# Side-chain swaps in a minibinder against Spiroplasma RecU

The target was the Holliday junction resolvase RecU from Spiroplasma.

Target sequence: MKWNLNKGMFLETVINHANKYYLNNNIALVSKINVNINLVKIEDKQITKANFSQNFNCDYIGLFQGTYLEFEAKETYKDHFSFINLKKHQEEKLVSVTQNFGLGFVIIYFHNFDQYFCVNILKLVWQAKENKKIPYLWFKENAIEIFMKNGLLLDYLSGVSRLINCI

Starting binder: QKTLSAAEKLIKRLKKDKKNRRLLKHFLEAIEDLSGGDIAEEFYEALMNGDDENAKRILQELFEEHPDFFEEYLD

A model of the two together, with the target as the first chain:
């Protein structure tokens, strides 16, 4: 095959589609956090100068049945997840969300297995103390697998419900 | 005309073979690179919601606007 795969966009596209479904059906409010911009100069109702501001949130925030959600979406073509792919500020925010009785978690997609997992951040951090390269088998045994509903919608909130109930 | 026929064939392939996820990822990448991320999301949503007309429109426009890409697809 002549074409290279985009290593960073597939899972995000899948989740964004699911989020629109959840919103349209009043199931949950989940939003992707965009790049923050400070507006520096406005002339004739047009932005003529802006700069990037700091963003300490993870990629996604939401509200599901009274629970505050914050999570990262990660994907890999390897047979393991490298914990260093979760930036320190992302790790810290997800832990803080969980310590404040929300749910901080990670969704991980393994391209080679076409499988999706969700795992609360505390369990992931604990495992990373043993080994920063967390194998696919660990996710099969310790994370919650989530599935495409009817092959059309990634039903990750079923996994979120199980994570909430297992805290 | 050729672009529309190619788009119709591709939609059938993407709907018919669940093991063609690699092909789906390839075309999502191409649409993002050549037309933009918003259009890639629109294409994914059209496919998943069964909106074949919008999915075909997006692919046809991609092929017509990027003949070099369309020629590489035909290889």
């Amino acid at each position: 095959m002549k074409w290279n795969l985009n290593k960073g966009m597939f899972l995000e596209t899948v989740i964004n589609h699911a989020n629109k479904y959840y919103l349209n059906n009043n199931i949950a409010l989940v939003s992707k956090i965009n790049v923050n911009i400070n507006l520096v100069k406005i002339e004739d109702k047009q932005i003529t100068k802006a700069n990037f501001s700091q963003n300490f949130n993870c990629d996604y925030i939401g509200l599901f049945q009274g629970t505050y959600l914050e999570f990262e979406a990660k994907e890999t073509y390897k047979d393991h997840f490298s914990f260093i792919n979760l930036k320190k500020h992302q790790e810290e925010k997800l832990v803080s969300v969980t310590q404040n009785f929300g749910l901080g978690f990670v969704i991980i997609y393994f391209h080679n297995f076409d499988q999706y997992f969700c795992v609360n951040i505390l369990k992931l951090v604990w495992q990373a103390k043993e080994n920063k390269k967390i194998p696919y088998l660990w996710f099969k045994e310790n994370a919650i697998e989530i599935f495409m509903k009817n092959g059309l919608l990634l039903d990750y909130l079923s996994g979120v419900s199980r994570l909430i109930n297992c805290i | 005309q050729k672009t529309l026929s190619a788009a119709e064939k591709l939609i059938k392939r993407l709907k018919k073979d669940k093991k063609n996820r690699r092909l789906l990822k390839h075309f999502l990448e191409a649409i993002e690179d050549l037309s933009g991320g918003d259009i890639a999301e629109e294409f994914y949503e059209a496919l998943m919601n069964g909106d074949d007309e919008n999915a075909k429109r997006i692919l046809q426009e991609l092929f017509e606007e990027h003949p070099d890409f369309f020629e590489e697809y035909l290889d």

All structures and effects on binding described here were computed, and none was measured in an experiment.

## p.His26Ile

His26, in binder helix 2, lay against target Trp3. In the p.His26Ile mutant, the predicted interaction with the target was greatly weakened. No reliable bound arrangement emerged. A branched side chain with no polar group may fit poorly beside the target's N-terminal loop.

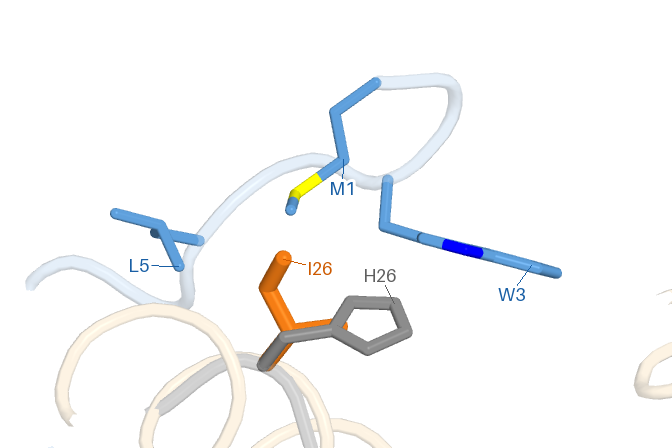
p.His26Ile overlaid on the earlier pose near target Met1, Trp3 and Leu5, with the old side chain gray, the new one orange and target residues blue. Dashes in these pictures mark polar contacts in a single prediction; the text goes by what most predictions agree on, which may be fewer bonds.

## p.Glu32Leu/p.Ala40Pro/p.Met48Asn/p.Asp75Asn

Binder Glu32 rested on target Met9, which Ala40 only grazed. Binder Met48 met target His17 and Leu152, while Asp75 had no lasting contact. This mutant was a drop, predicted to bind far worse. Its placement was uncertain. Proline may have disturbed helix 3, or asparagine may have suited the leucine poorly, but no swap was isolated.

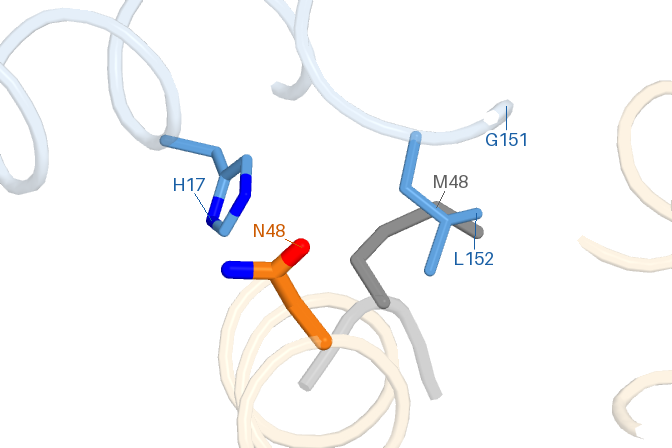
p.Met48Asn with target His17, Gly151 and Leu152.

## p.Glu29Gln

Glu29, in binder helix 2, touched target Leu5 and Asn6 and hydrogen-bonded to the Leu5 backbone. For the binder in complex with the target, p.Glu29Gln was predicted to enhance affinity, and it became the working design. Gln29 only brushed target Met9, so the contacts did not explain the gain. A neutral amide may be easier to accommodate here than a charge.

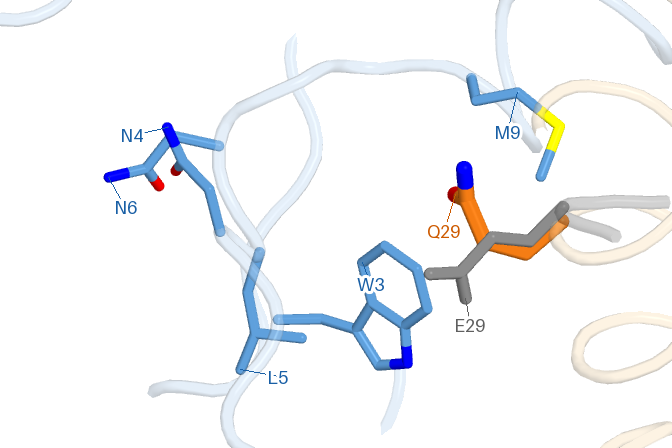
p.Glu29Gln with target Trp3, Leu5, Asn6 and Met9.

## p.Met48Ala

Met48, in binder helix 3, sat against target His17 and Leu152. With alanine there, the modelled interaction was strengthened, and the swap was carried forward. Ala48 kept both partners, while binder Tyr44 gained contact with target Leu152 and a hydrogen bond to its backbone. The smaller side chain probably let the helix settle closer.

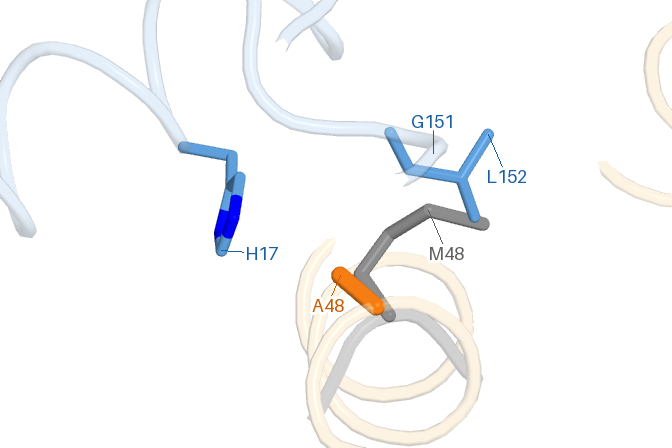
p.Met48Ala with target His17, Gly151 and Leu152.

## p.Asn20Tyr/p.Arg21Val/p.Leu24Ser/p.Leu34Gln

Binder Arg21 formed a salt bridge with target Asp114 and a hydrogen bond to the Gly151 backbone. Binder Asn20 skimmed target Tyr109 and His111 through Asp114, Leu24 grazed target Phe10 and Leu152, and Leu34 leaned on target Trp3. The mutant was dropped, with much poorer predicted binding. The complex could not be modelled reliably. Losing arginine's charge and both greasy leucines could each have contributed.

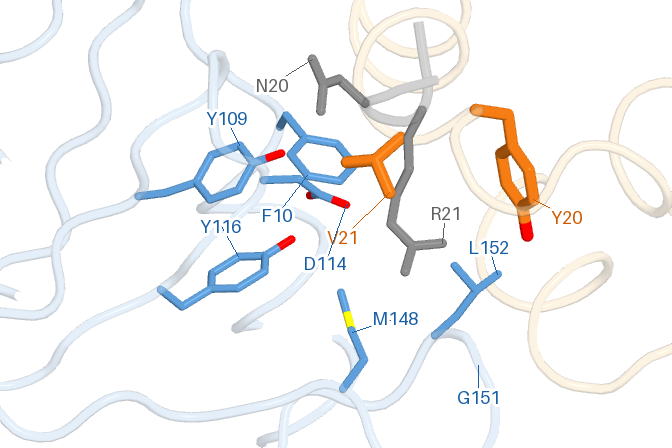
p.Arg21Val and p.Asn20Tyr overlaid on the earlier pose near target Phe10, Tyr109, Asp114 and Gly151.

## p.Arg21Tyr/p.Glu32Lys/p.Tyr44Ile/p.Leu47Phe

Binder Arg21 paired with target Asp114, Glu32 touched target Met9, and Leu47 just reached target Leu152. Binder Tyr44 covered target Thr13, Val14, His17 and Leu152. Together, these swaps sharply reduced predicted affinity and were discarded. No dependable binding geometry remained. Isoleucine lacks tyrosine's reach and hydroxyl, a plausible cost, though the other swaps confounded that reading.

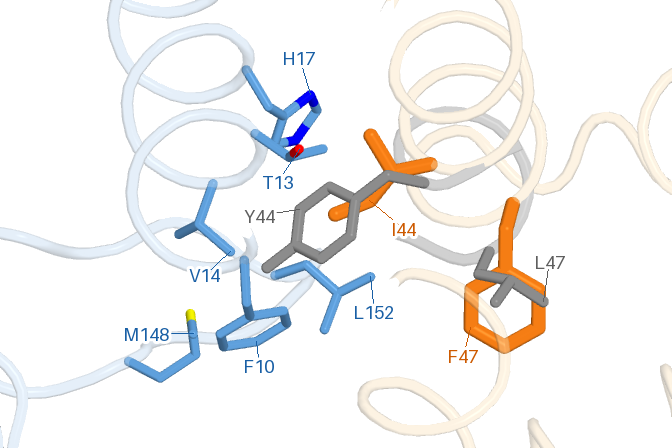
p.Tyr44Ile and p.Leu47Phe with target Thr13, Val14, His17 and Leu152.

## p.Lys9Gln/p.Lys12Ala/p.Gln29Val/p.Gln60Lys

In the working design, binder Gln29 now lay against target Trp3 and Lys7, while binder Lys9, Lys12 and Gln60 made no persistent contact. In this mutant, the computed interaction was weakened. Val29 touched target Met9 instead, and the other positions stayed out of contact. Valine may have been too short to serve the N-terminal loop, although indirect effects of the other swaps remained possible.

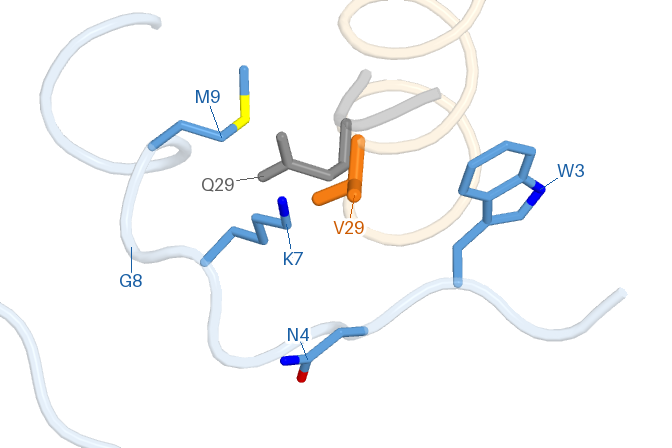
p.Gln29Val with target Trp3, Lys7 and Met9.

## p.Arg21Lys/p.His26Met/p.Gln29Asp/p.Asp33Tyr

Binder Arg21 engaged target Asp114 and Gly151. Binder His26 touched target Trp3 and Leu5, Gln29 met target Trp3 and Lys7, and Asp33 hydrogen-bonded to target Trp3. This was a drop, expected to bind worse.

Lys21 kept the salt bridge but lost the bond to the target Gly151 backbone, and Met26 retained only target Trp3. Asp29 merely brushed target Leu5 and Asn6, and Tyr33 found no stable partner. The cost may have been spread across this thinner interface.

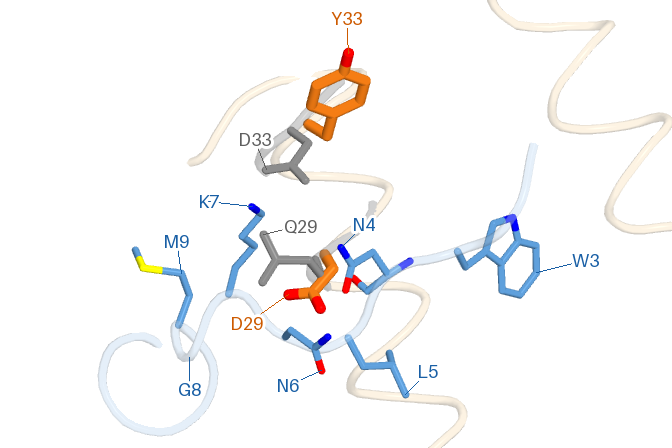
p.Gln29Asp and p.Asp33Tyr with target Trp3, Leu5, Asn6 and Lys7.

## p.Tyr73Phe

Tyr73, in binder helix 5, had no consistent target contact. Removing its hydroxyl was an affinity-reducing change in the prediction, and was not kept. Phe73 reached target Met1, but binder Lys25 stopped lying against target Tyr109. A small shift of the binder may have traded a useful contact for a lesser one.

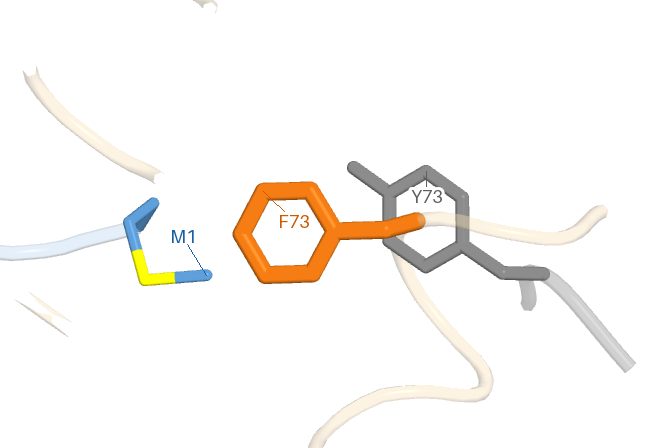
p.Tyr73Phe near target Met1, with the old binder overlaid on the new pose.

## p.Glu72Ala

Glu72, also in binder helix 5, formed a salt bridge with target Lys2. In the alanine mutant, the predicted interaction was weakened. Ala72 lost touch with the target, and a new hydrogen bond between binder Glu45 and target His17 did not compensate. The acidic side chain probably helped hold the target's N-terminus.

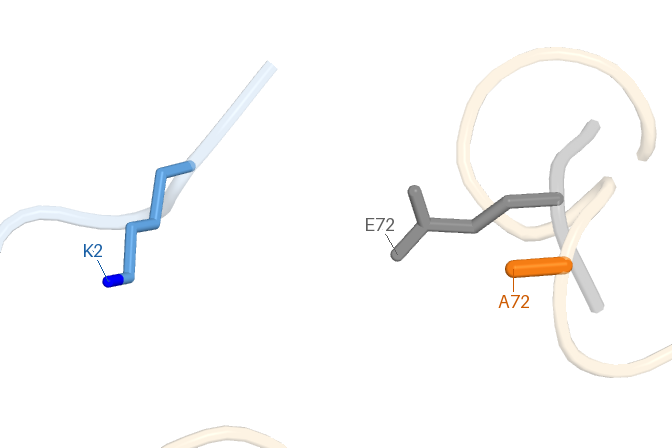
p.Glu72Ala with target Lys2.

## p.His26Gln/p.Glu32His/p.Glu45Ser/p.Asn49Glu

Binder His26 touched target Trp3 and Leu5, and Glu32 rested on target Met9. In binder helix 3, Glu45 formed a salt bridge with target Lys20, while Asn49 grazed target His17. The mutant was a keeper, predicted to bind better, and became the working design.

Gln26 contacted target Met1 and Leu5 and hydrogen-bonded to the Met1 backbone, while His32 stayed on target Met9. Ser45 exchanged the salt bridge for a hydrogen bond to target His17, which Glu49 also leaned on. Binder Phe27 gained contact with target Met1, as did binder Leu28 and Gln29 with target Met9. Both helices seemed better seated, but no single swap could be credited.

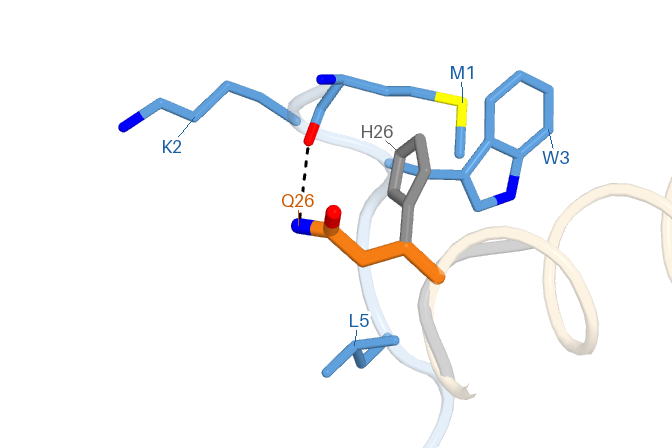
p.His26Gln with target Met1, Lys2, Trp3 and Leu5.

## p.Gln26Glu/p.Tyr44Asp/p.Phe69Tyr/p.Glu72Pro

Binder Gln26 and Glu72 now both hydrogen-bonded to the target Met1 backbone, and Phe69 touched target Trp3. Binder Tyr44 still spanned target Thr13, Val14, His17 and Leu152. The combination lowered computed affinity severely and was set aside. No trustworthy complex was obtained. Aspartate on a partly nonpolar patch and proline in helix 5 were both plausible causes.

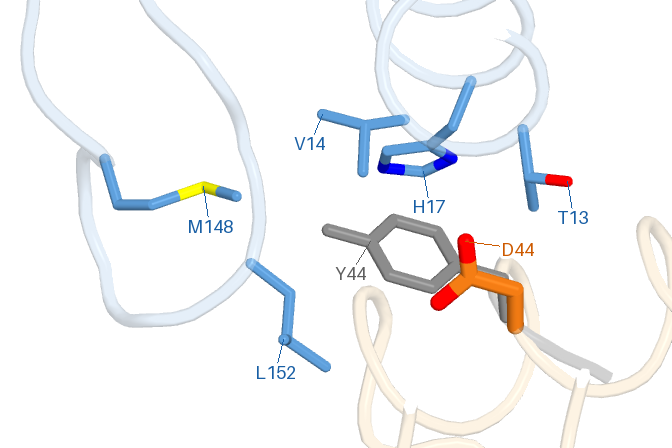
p.Tyr44Asp overlaid on the earlier pose near target Thr13, Val14, His17 and Leu152.

## p.Lys25Glu/p.Asp33Asn/p.Tyr44Gln/p.Ser45Asn

Binder Lys25 lay along target Phe10 and hydrogen-bonded to Tyr109 and His111. Binder Asp33 bonded to target Trp3, while Tyr44 and Ser45 flanked target His17. In this mutant, the modelled interaction was greatly weakened. The binder's position became uncertain. Glutamate cannot donate hydrogen bonds as lysine does, and glutamine lacks tyrosine's flat ring, so several losses may have coincided.

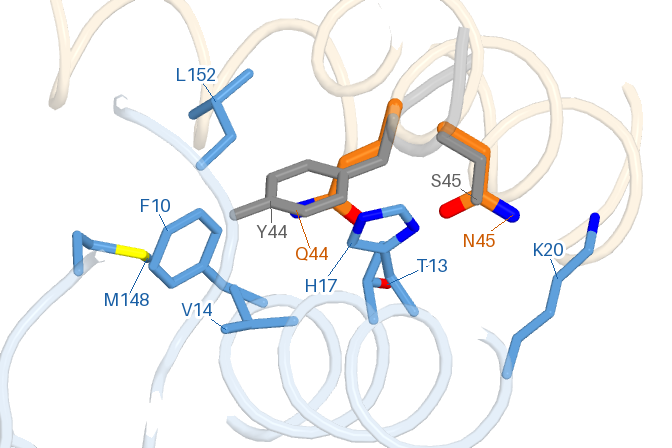
p.Tyr44Gln and p.Ser45Asn overlaid on the earlier pose near target Thr13, Val14, His17 and Leu152.

## p.Tyr44Lys

Binder Tyr44 connected the target helix bearing Thr13, Val14 and His17 to the loop at Leu152, whose backbone it hydrogen-bonded. The lysine mutant was a drop, predicted to bind far worse. It gave no credible docked structure. This lone swap suggested that a flexible, charged chain could not replace the broad ring and its hydroxyl.

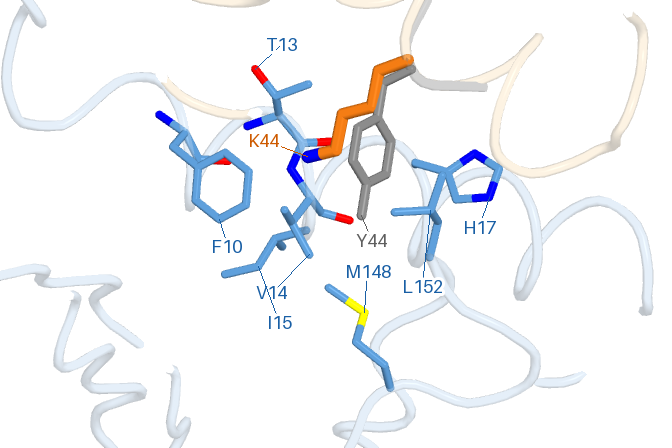
p.Tyr44Lys overlaid on the earlier pose near target Thr13, Val14, His17 and Leu152.

## p.Phe69Ala

Phe69, in binder helix 5, rested against target Trp3. The swap to alanine was roughly affinity-neutral in the model, and the working design stayed unchanged. Ala69 scarcely reached the tryptophan, and binder Tyr73 lost the contact it had by then made with target Met1. Binder Phe70 moved onto target Trp3, however, and probably compensated.

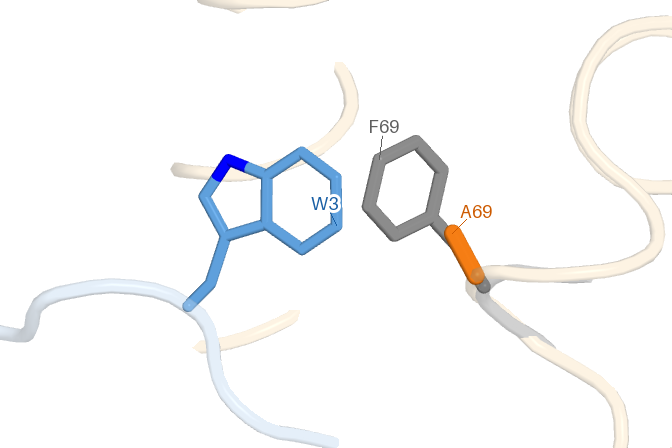
p.Phe69Ala with target Trp3.

## p.Tyr44Arg

Binder Tyr44 again covered target Thr13, Val14, His17 and Leu152. With arginine in its place, the predicted interaction was drastically weakened. The binder could not be placed with confidence. Arginine is long, has a planar tip and donates hydrogen bonds, yet this patch apparently preferred an uncharged aromatic ring.

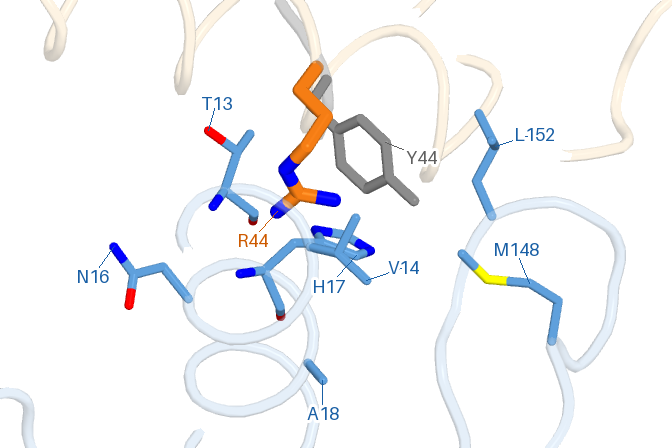
p.Tyr44Arg overlaid on the earlier pose near target Thr13, Val14, His17 and Leu152.

## p.Glu49Leu

Glu49, in binder helix 3, lay against target His17. The leucine mutant brought no real gain or loss in predicted binding and was not adopted. Leu49 made no lasting target contact, suggesting that this position contributed little.

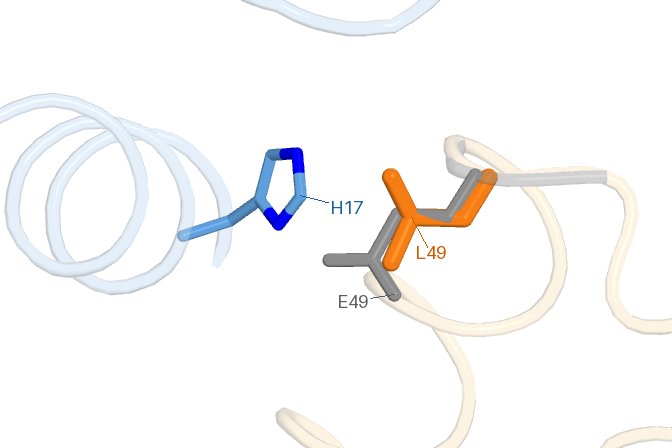
p.Glu49Leu with target His17.

## The resulting design and what RecU wants

The best design carried p.His26Gln/p.Glu29Gln/p.Glu32His/p.Glu45Ser/p.Met48Ala/p.Asn49Glu. It was predicted to bind far better than the starting binder, with a confidently modelled interface.

Final binder: QKTLSAAEKLIKRLKKDKKNRRLLKQFLQAIHDLSGGDIAEEFYSALAEGDDENAKRILQELFEEHPDFFEEYLD

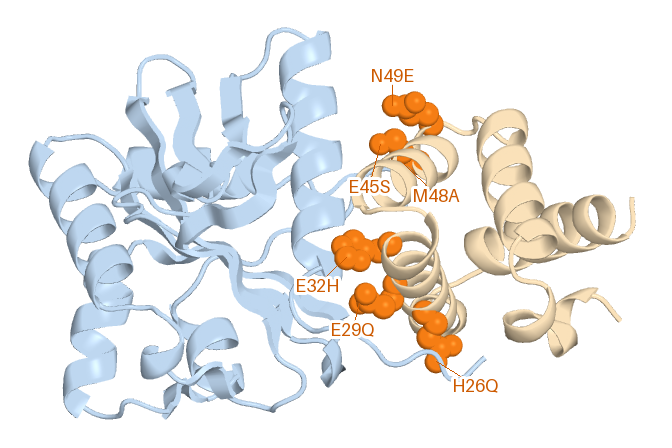
The whole final complex, with the target pale blue, the binder pale orange and side chains that differ from the start as orange spheres.

On binder helix 3, the predictions favored tyrosine at position 44, covering target Thr13, Val14 and His17 and bonding to the Leu152 backbone. They also favored a small alanine at 48, which seemed to make room for that fit. Ser45 offered a hydrogen bond to target His17, though its benefit was never isolated.

On binder helix 2, they favored neutral glutamine over glutamate at 29. The best model also had Gln26 bonded to the target Met1 backbone, Asp33 bonded to target Trp3, and nonpolar Leu28 against target Met9 and Phe10. Lys25 supplied hydrogen bonds to target Tyr109 and His111. Support for these latter choices came from contacts and combined swaps only. On helix 5, Glu72 and Tyr73, beside the target's N-terminus, each fared better than the single replacement tested.

The predictions argued most strongly against isoleucine at binder position 26 and a positive charge at 44, and every mutant lacking Tyr44 fared far worse. Binder positions 49 and 69 were more forgiving, accepting leucine and alanine respectively with little computed change.